A glutamate lying one helical turn from an arginine was the most distinctive residue of the site examined here, a surface of helices, loops and strand on the tyrosine recombinase XerC from Bacteroides clarus. The binder was a 125-residue nanobody.

Target sequence: MQTNLKLLFYLKRTEVKQDGTCPLMGRITIGKTVAQFSAKLTVPLFLWDARAGKLSGKSKQAVEINQALDRINVSIHSHYLQIMGLKGRITATEVKNAFQGIASAQETLVNYFARHNEEFGKRVGINREASTAEQYNISLNHLIRFIGKKYKVSDIPFSKLDLSFIESFDFYLRVELQRMPQTILGIVRHVRKMIKLAIGEGIITCDPFEGYTPVMERKVYVCVQSIIREISNIKSYVIYLKIN

Starting nanobody sequence: EVQLLESGGGEVQPGGSLRLSCAASGFLFFIYAMSWYRQAPGKQREWVSTITILDITYYAESVKGRFTISRDNAKNTLYLQMSSLRAEDTAVYYCAKAERRFVQGPLEESEFKYWGQGTLVTVKP

This is the structural model for those sequences.
């Protein structure tokens, strides 16, 4: 383990039920910070192995609960790594909030897309069509499920988007969901619309999906840097990023 | 305005089955975790099941293996398929919507701010 993240599952012994079962809690520890949450699991006291942090035995109940604990563990660690990669510092409360879908101050793709769809939906019947609103929501749902499957998190910051992200999303839609090419194009167009809007609002300044188009021409100036640097430009990292 | 309308309750014999529905409107249904709660006469409201935005499901131990929560995002509808019903399952069942968006994990009852009116399920002795 090269992380200072610790996740402990423990029994909420103050709420032991008459049938000998007990609610299970999780505790996230990062350095000197601690955060607790309910795992929404009730376990038999006699099967709980506190040292292993799981149920003992091979019963169907033990296997299913231990699999649920593993999923929580993976999700917590994935959120930790994502936040740590952005900030270089992190608290247990931040990881808990991300796991529970609580908004952060940094703009993220899914949250931005959802806000767009909510605003778009308010205009349906005025100057927007209901079918168009539905298509945006379908695209957002696909995006949410892709992010959860590939990255084990609920959202991704705009700063983490790159060509690999959109290529993997295309592969997910095409190979895993077996969607037709025209459908994939429409869904990807909606994601690209969010990028265009985010650039217009100053949230990002580069198109992170440059190079996904059919034309494989290098685009020298899609990346955000100062206009002054453009004039005195060092060509190797501005002109074209190599295909990753 | 958030609206949650439960239906599908009724009387059933022990061992029987019912399917509850919760029609949701006034919000983007698919980005919120949804839950079922129930309240038997004279008892406190208790958690039954939660489904997250990734369709990860959680169940109270008393219903695990007998109840199945599901959602249909195209119809903005939450379901609870109940089978092997027992007398202790008699209660008013409530649909609840999480306040926070994009929750993938379990939530405390205090995170559910919007509730339906409930539908009565009676399992005859």
């Amino acid at each position: 383990m090269q992380t200072n993240l610790k996740l402990l599952f423990y029994l909420k012994r103050t709420e032991v039920k008459q049938d000998g079962t007990c609610p299970l809690m999780g505790r996230i520890t990062i350095g000197k910070t601690v955060a607790q949450f309910s795992a929404k699991l009730t376990v038999p006291l006699f099967l709980w192995d506190a040292r292993a942090g799981k149920l003992s035995g091979k019963s169907k109940q033990a296997v299913e609960i231990n699999q649920a604990l593993d999923r929580i563990n993976v999700s917590i660690h994935s959120h930790y790594l994502q936040i740590m990669g952005l900030k270089g510092r992190i608290t247990a409360t931040e990881v808990k909030n991300a796991f529970q879908g609580i908004a952060s101050a940094q703009e993220t793709l899914v949250n931005y897309f959802a806000r767009h769809n909510e605003e778009f939906g308010k205009r349906v019947g005025i100057n927007r069509e209901a079918s168009t609103a539905e298509q945006y929501n379908i695209s957002l749902n696909h995006l949410i499920r892709f992010i959860g499957k590939k990255y084990k998190v609920s959202d991704i910051p705009f700063s983490k988007l790159d060509l690999s992200f959109i290529e993997s999303f295309d592969f997910y839609l095409r190979v895993e969901l077996q969607r037709m090419p025209q459908t994939i194009l429409g869904i990807v167009r909606h994601v690209r619309k969010m990028i265009k809007l985010a650039i217009g609002e100053g949230i990002i300044t580069c198109d992170p999906f440059e190079g996904y188009t059919p034309v494989m021409e290098r685009k020298v100036y899609v990346c955000v840097q100062s206009i002054i640097r453009e004039i005195s430009n060092i060509k190797s990292y501005v002109i074209y990023l190599k295909i990753n | 305005e958030v609206q949650l309308l439960e239906s599908g309750g009724g009387e059933v014999q022990p061992g029987g089955s019912l399917r509850l529905s919760c029609a949701a409107s006034g919000f983007l249904f698919f980005i919120y975790a949804m839950s079922w709660y129930r309240q038997a006469p004279g008892k406190q409201r208790e958690w039954v099941s939660t489904i997250t935005i990734l369709d990860i499901t959680y169940y109270a131990e008393s219903v695990k293996g007998r109840f199945t929560i599901s959602r249909d995002n195209a119809k903005n509808t939450l379901y609870l398929q109940m089978s092997s019903l027992r007398a202790e399952d008699t209660a008013v069942y409530y649909c609840a919507k999480a306040e926070r968006r994009f929750v993938q994990g379990p939530l405390e009852e205090s995170e559910f701010k919007y509730w339906g009116q409930g539908t009565l399920v009676t399992v005859k002795p």

All structures and effects on binding were computational predictions, not measurements. Each step was compared with the reference, the best design up to that point. The first reference was the starting nanobody, which had no reliable pose on the target. Numbering is sequential along each chain and follows no antibody scheme.

## Step 1

F102->Y/E108->N added a hydroxyl and removed a negative charge in CDR3, where the original contacts were unknown. The binder bearing this pair was predicted to stick to the target worse than the reference. It also lacked a reliable pose, so no contact explained the decline.

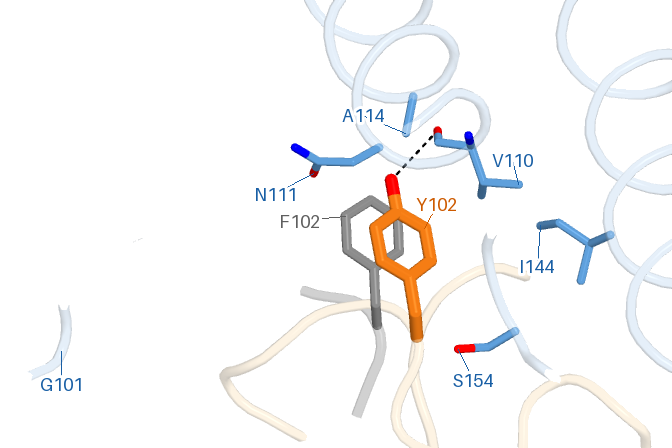
F102->Y is shown with the old side chain in gray, the new one in orange, and target residues including V110, N111 and S154 in blue. The close-ups each come from a single predicted structure, whose polar contacts are dashed; the text counts only contacts that most of the models share.

## Step 2

I53->V/Q104->D shortened a CDR2 side chain and put an acid in CDR3; neither old residue had assignable contacts. Predicted binding went up, and the variant became the reference. A defined pose emerged, with V53 against target I144 and D104 grazing target V153 and S154. The smaller valine may have seated better, although either substitution could have been responsible.

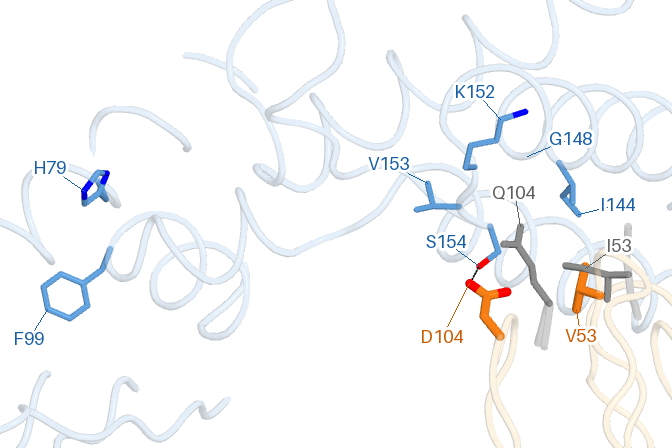
I53->V/Q104->D is shown with target H79, I144, V153 and S154.

## Step 3

D55->T replaced the CDR2 aspartate that formed a salt bridge with target R145. The computed verdict was destabilizing for binding. The variant could not be placed with confidence, probably because neutral threonine could not supply the charge pairing.

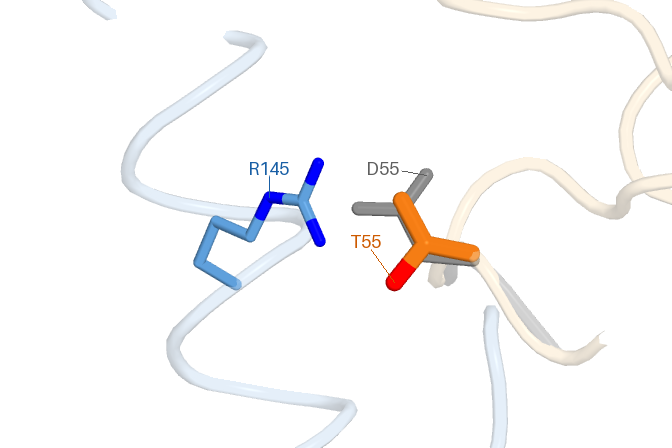
D55->T is overlaid on the earlier pose beside target R145.

## Step 4

L28->F/Y32->F altered CDR1, where L28 rested against target N117 and E118, and Y32 hydrogen-bonded to that glutamate. The binder carrying both was predicted to hold the target far worse than the reference. Its pose was uncertain. Phenylalanine lacks the hydroxyl needed for the hydrogen bond, a plausible cause, though bulk at position 28 may also have mattered.

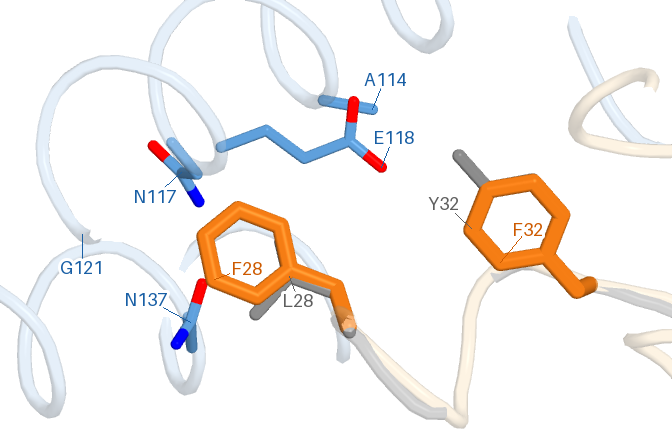
L28->F/Y32->F is overlaid on the earlier pose near target A114, N117 and E118.

## Step 5

L28->Q/D55->I exchanged the leucine lying on target N117 and E118 for an amide, and the partner of target R145 for a hydrophobe. Modelled binding fell sharply, and no dependable pose remained. As in step 3, losing the salt bridge probably contributed; the glutamine's share could not be separated.

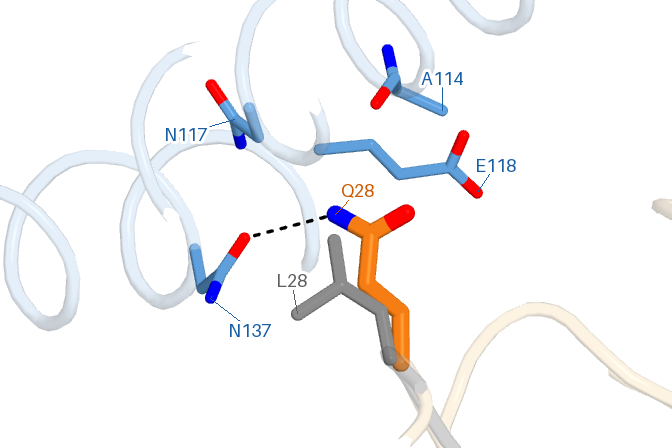
L28->Q is shown with target A114, N117, E118 and N137.

## Step 6

L28->Y/R101->N changed the same CDR1 leucine along with CDR3 R101, which hydrogen-bonded to target N111 and formed a salt bridge with target E118. The change was computed to be strongly destabilizing for binding, and the pose was unresolved. Short, neutral asparagine could not replace the salt bridge, and tyrosine may have crowded the same helix.

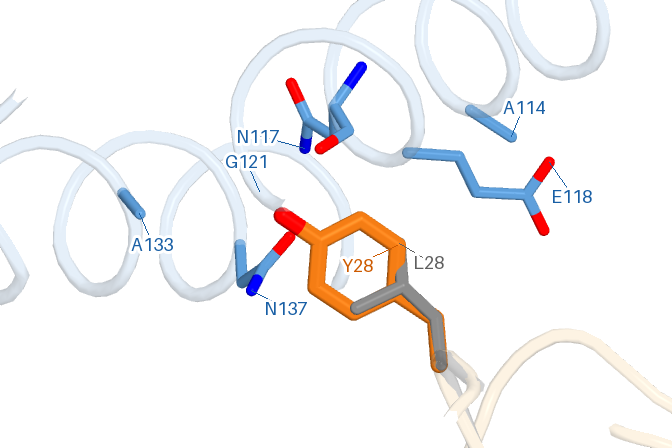
L28->Y is overlaid on the earlier pose near target N117, E118 and N137.

## Step 7

I31->L/D104->R involved residues in only light contact: CDR1 I31 with target A114, E118, L140 and I144, and CDR3 D104 with target V153 and S154. This binder was expected to stick less well than the reference. It had no clear placement. Either the altered branching at position 31 or the long, oppositely charged side chain at 104 could have been at fault.

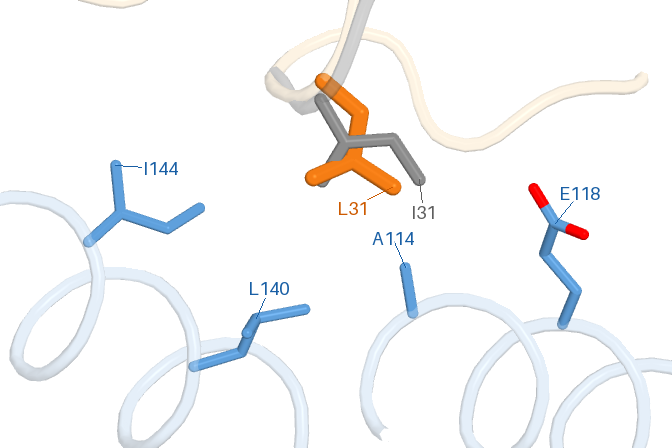
I31->L is shown with target A114, E118, L140 and I144.

## Step 8

L28->Y/Y32->N replaced the CDR1 leucine touching target N117 and E118 and the tyrosine hydrogen-bonded to the latter. Predicted binding went down, leaving no trustworthy pose. Asparagine can donate a hydrogen bond but was probably too short to reach the glutamate, and the new ring at position 28 remained another possible cause.

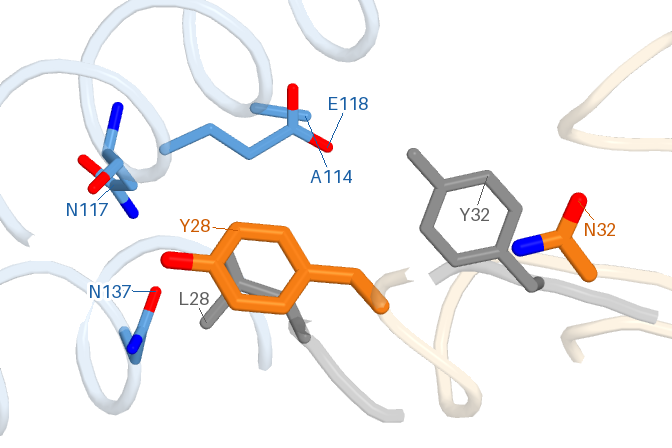
L28->Y/Y32->N is shown with target A114, N117, E118 and N137.

## Step 9

I31->V trimmed one carbon from the CDR1 residue that brushed target A114, E118, L140 and I144. The substitution was computed to stabilize binding and was carried forward.

V31 kept the same light contacts. Elsewhere, binder I56, Y58 and V103 gained packing against target R71, K40 and Q100, respectively, while binder L28 left target N117. The smaller side chain may have let the whole nanobody settle more closely.

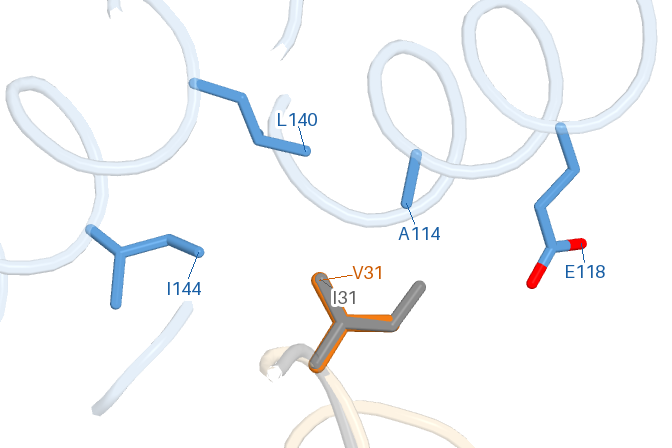
I31->V is shown near target A114, E118, L140 and I144, with the earlier binder overlaid on the variant's pose.

## Step 10

P106->L replaced a CDR3 proline lying against target K40 and F99. The resulting binder was predicted to stick about as well as the reference, which was retained. L106 made no persistent contact, and the packing gained in step 9 disappeared, while binder D104 now pressed on target S154. That gain may have offset the losses.

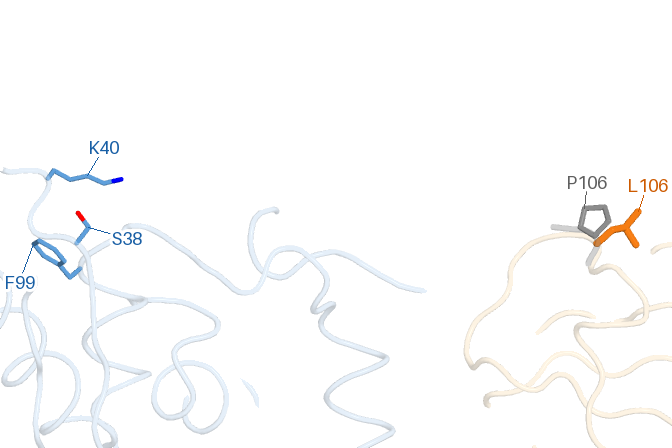
P106->L is shown with target S38, K40 and F99.

## Step 11

D104->Y/P106->E altered CDR3. In the current reference, D104 hydrogen-bonded to target H79 and S154, including the serine's backbone, and lay against target V153; P106 touched target K40 and F99. Computed binding dropped steeply, with no credible pose. Since position 106 had tolerated leucine, the lost aspartate bonds were a likely cause, although a glutamate at 106 might have carried its own cost.

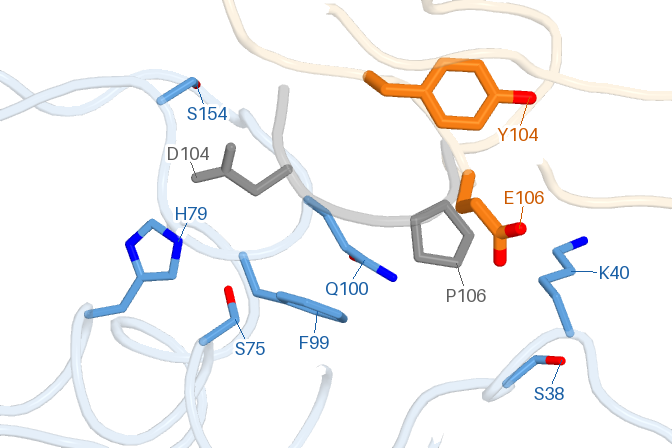
D104->Y/P106->E is overlaid on the earlier pose near target K40, H79, F99 and S154.

## Step 12

V31->W put the largest side chain where CDR1 valine skimmed target A114, E118, L140 and I144. The predicted verdict was strongly destabilizing, and the binder could not be reliably positioned. Valine thus ranked above isoleucine and far above tryptophan, suggesting little room against these target helices.

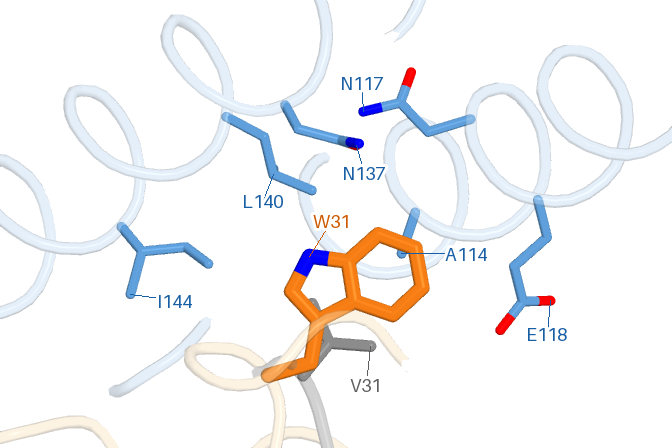
V31->W is shown with target A114, E118, L140 and I144.

## Step 13

I56->R/R100->S changed CDR2 I56, which leaned on target R71, and CDR3 R100, which lay along target G101 and I102. The binder bearing both was predicted to adhere far worse than the reference, and its pose was undefined. An arginine facing target R71 may have been repelled, while serine probably could not span the target loop; neither effect was isolated.

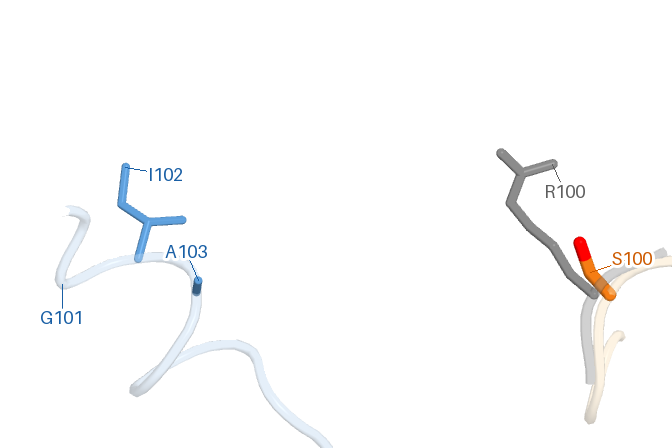
R100->S is shown with target G101, I102 and A103.

## Step 14

Y58->L/L107->S reduced the CDR2 residue touching target K40 and the CDR3 residue touching target Q100. Modelled binding stayed about level, and the reference was kept. Neither new side chain held a lasting contact, which suggested that the original packing contributed little.

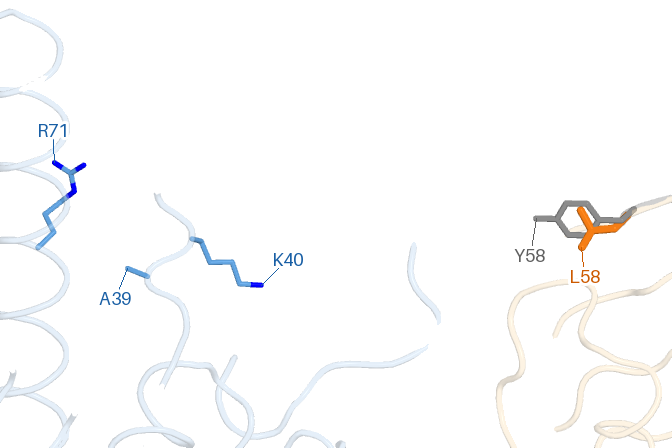
Y58->L is shown with target A39, K40 and R71.

## Step 15

V53->I/E108->D enlarged CDR2 V53, which sat against target I144 and hydrogen-bonded through its backbone to target R145, and shortened CDR3 E108, which had no stable contact. The pair was computed to be strongly destabilizing for binding, and no convincing pose survived. Together with step 2, this suggested crowding by isoleucine, though an effect of D108 on the binder's loop was not excluded.

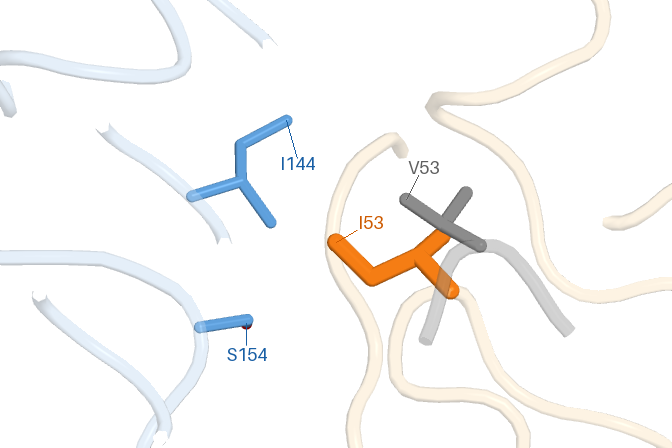
V53->I is shown with target I144 and S154.

## Step 16

F102->L/V103->T changed adjacent CDR3 residues. F102 nestled among target V110, N111, A114, I144 and S154, with its backbone hydrogen-bonded to that serine, and V103 touched target Q100 and G101. This binder was predicted to stick far better than the reference and replaced it.

L102 gave up target A114 and I144, gained target D155 and kept the other contacts, including the backbone bond. T103 packed as valine had. Leucine may have fitted more easily than the rigid ring, or threonine's hydroxyl may have suited its polar surroundings; neither was tested alone.

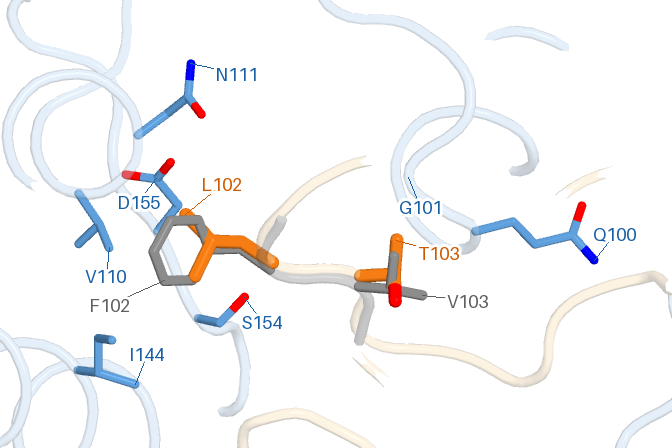
F102->L/V103->T is shown with target Q100, G101, V110, N111, S154 and D155.

## Step 17

D104->G removed the CDR3 side chain that hydrogen-bonded to target H79 and S154 and touched target V153. Predicted binding went down, so the aspartate was retained. G104 only grazed target S78 and Q82, and the pose shifted. Binder R101 gained packing with target A114, but binder V53, I56 and E61 lost theirs with target I144, R71 and T42, respectively. The aspartate's hydrogen bonds probably helped hold the whole interface in register.

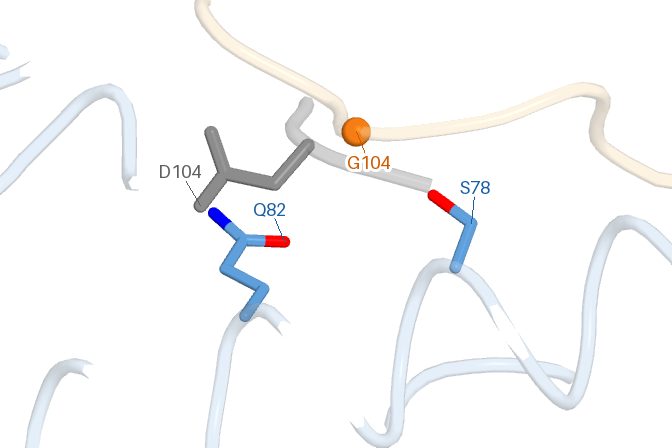
D104->G is shown near target S78 and Q82, with the earlier binder overlaid on the variant's pose.

## The best design and the target's preferences

The best design came from step 16 and carried I31->V/I53->V/F102->L/V103->T/Q104->D. It was predicted to bind far better than the starting nanobody, through a confidently modelled interface.

Final nanobody sequence: EVQLLESGGGEVQPGGSLRLSCAASGFLFFVYAMSWYRQAPGKQREWVSTITVLDITYYAESVKGRFTISRDNAKNTLYLQMSSLRAEDTAVYYCAKAERRLTDGPLEESEFKYWGQGTLVTVKP

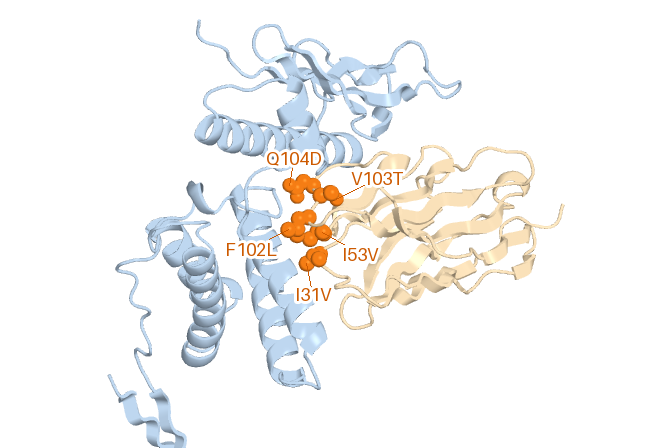
The final complex is shown with the target in pale blue, the binder in pale orange, and side chains that differ from the start as orange spheres.

The predictions favored polar anchors on all three binder loops. Single substitutions supported an aspartate at 55 for target R145 and another at 104 for target H79 and S154. Paired substitutions suggested, less directly, keeping Y32 and R101 for target E118, and R100 for target I102.

Between these anchors, the predictions favored compact side chains: valine at 31 against target A114, valine at 53 against target I144, and the L102/T103 pair beside target V110 and Q100. Binder F30 and L54 added hydrophobic packing but were never varied. Binder positions 58, 106 and 107 tolerated some change without benefit.

The changes to avoid, on these predictions, were bulk at position 31 and removal of either anchoring aspartate. On the weaker evidence of paired substitutions, so were enlarging V53, replacing L28, and placing a positive charge at binder position 56 opposite target R71.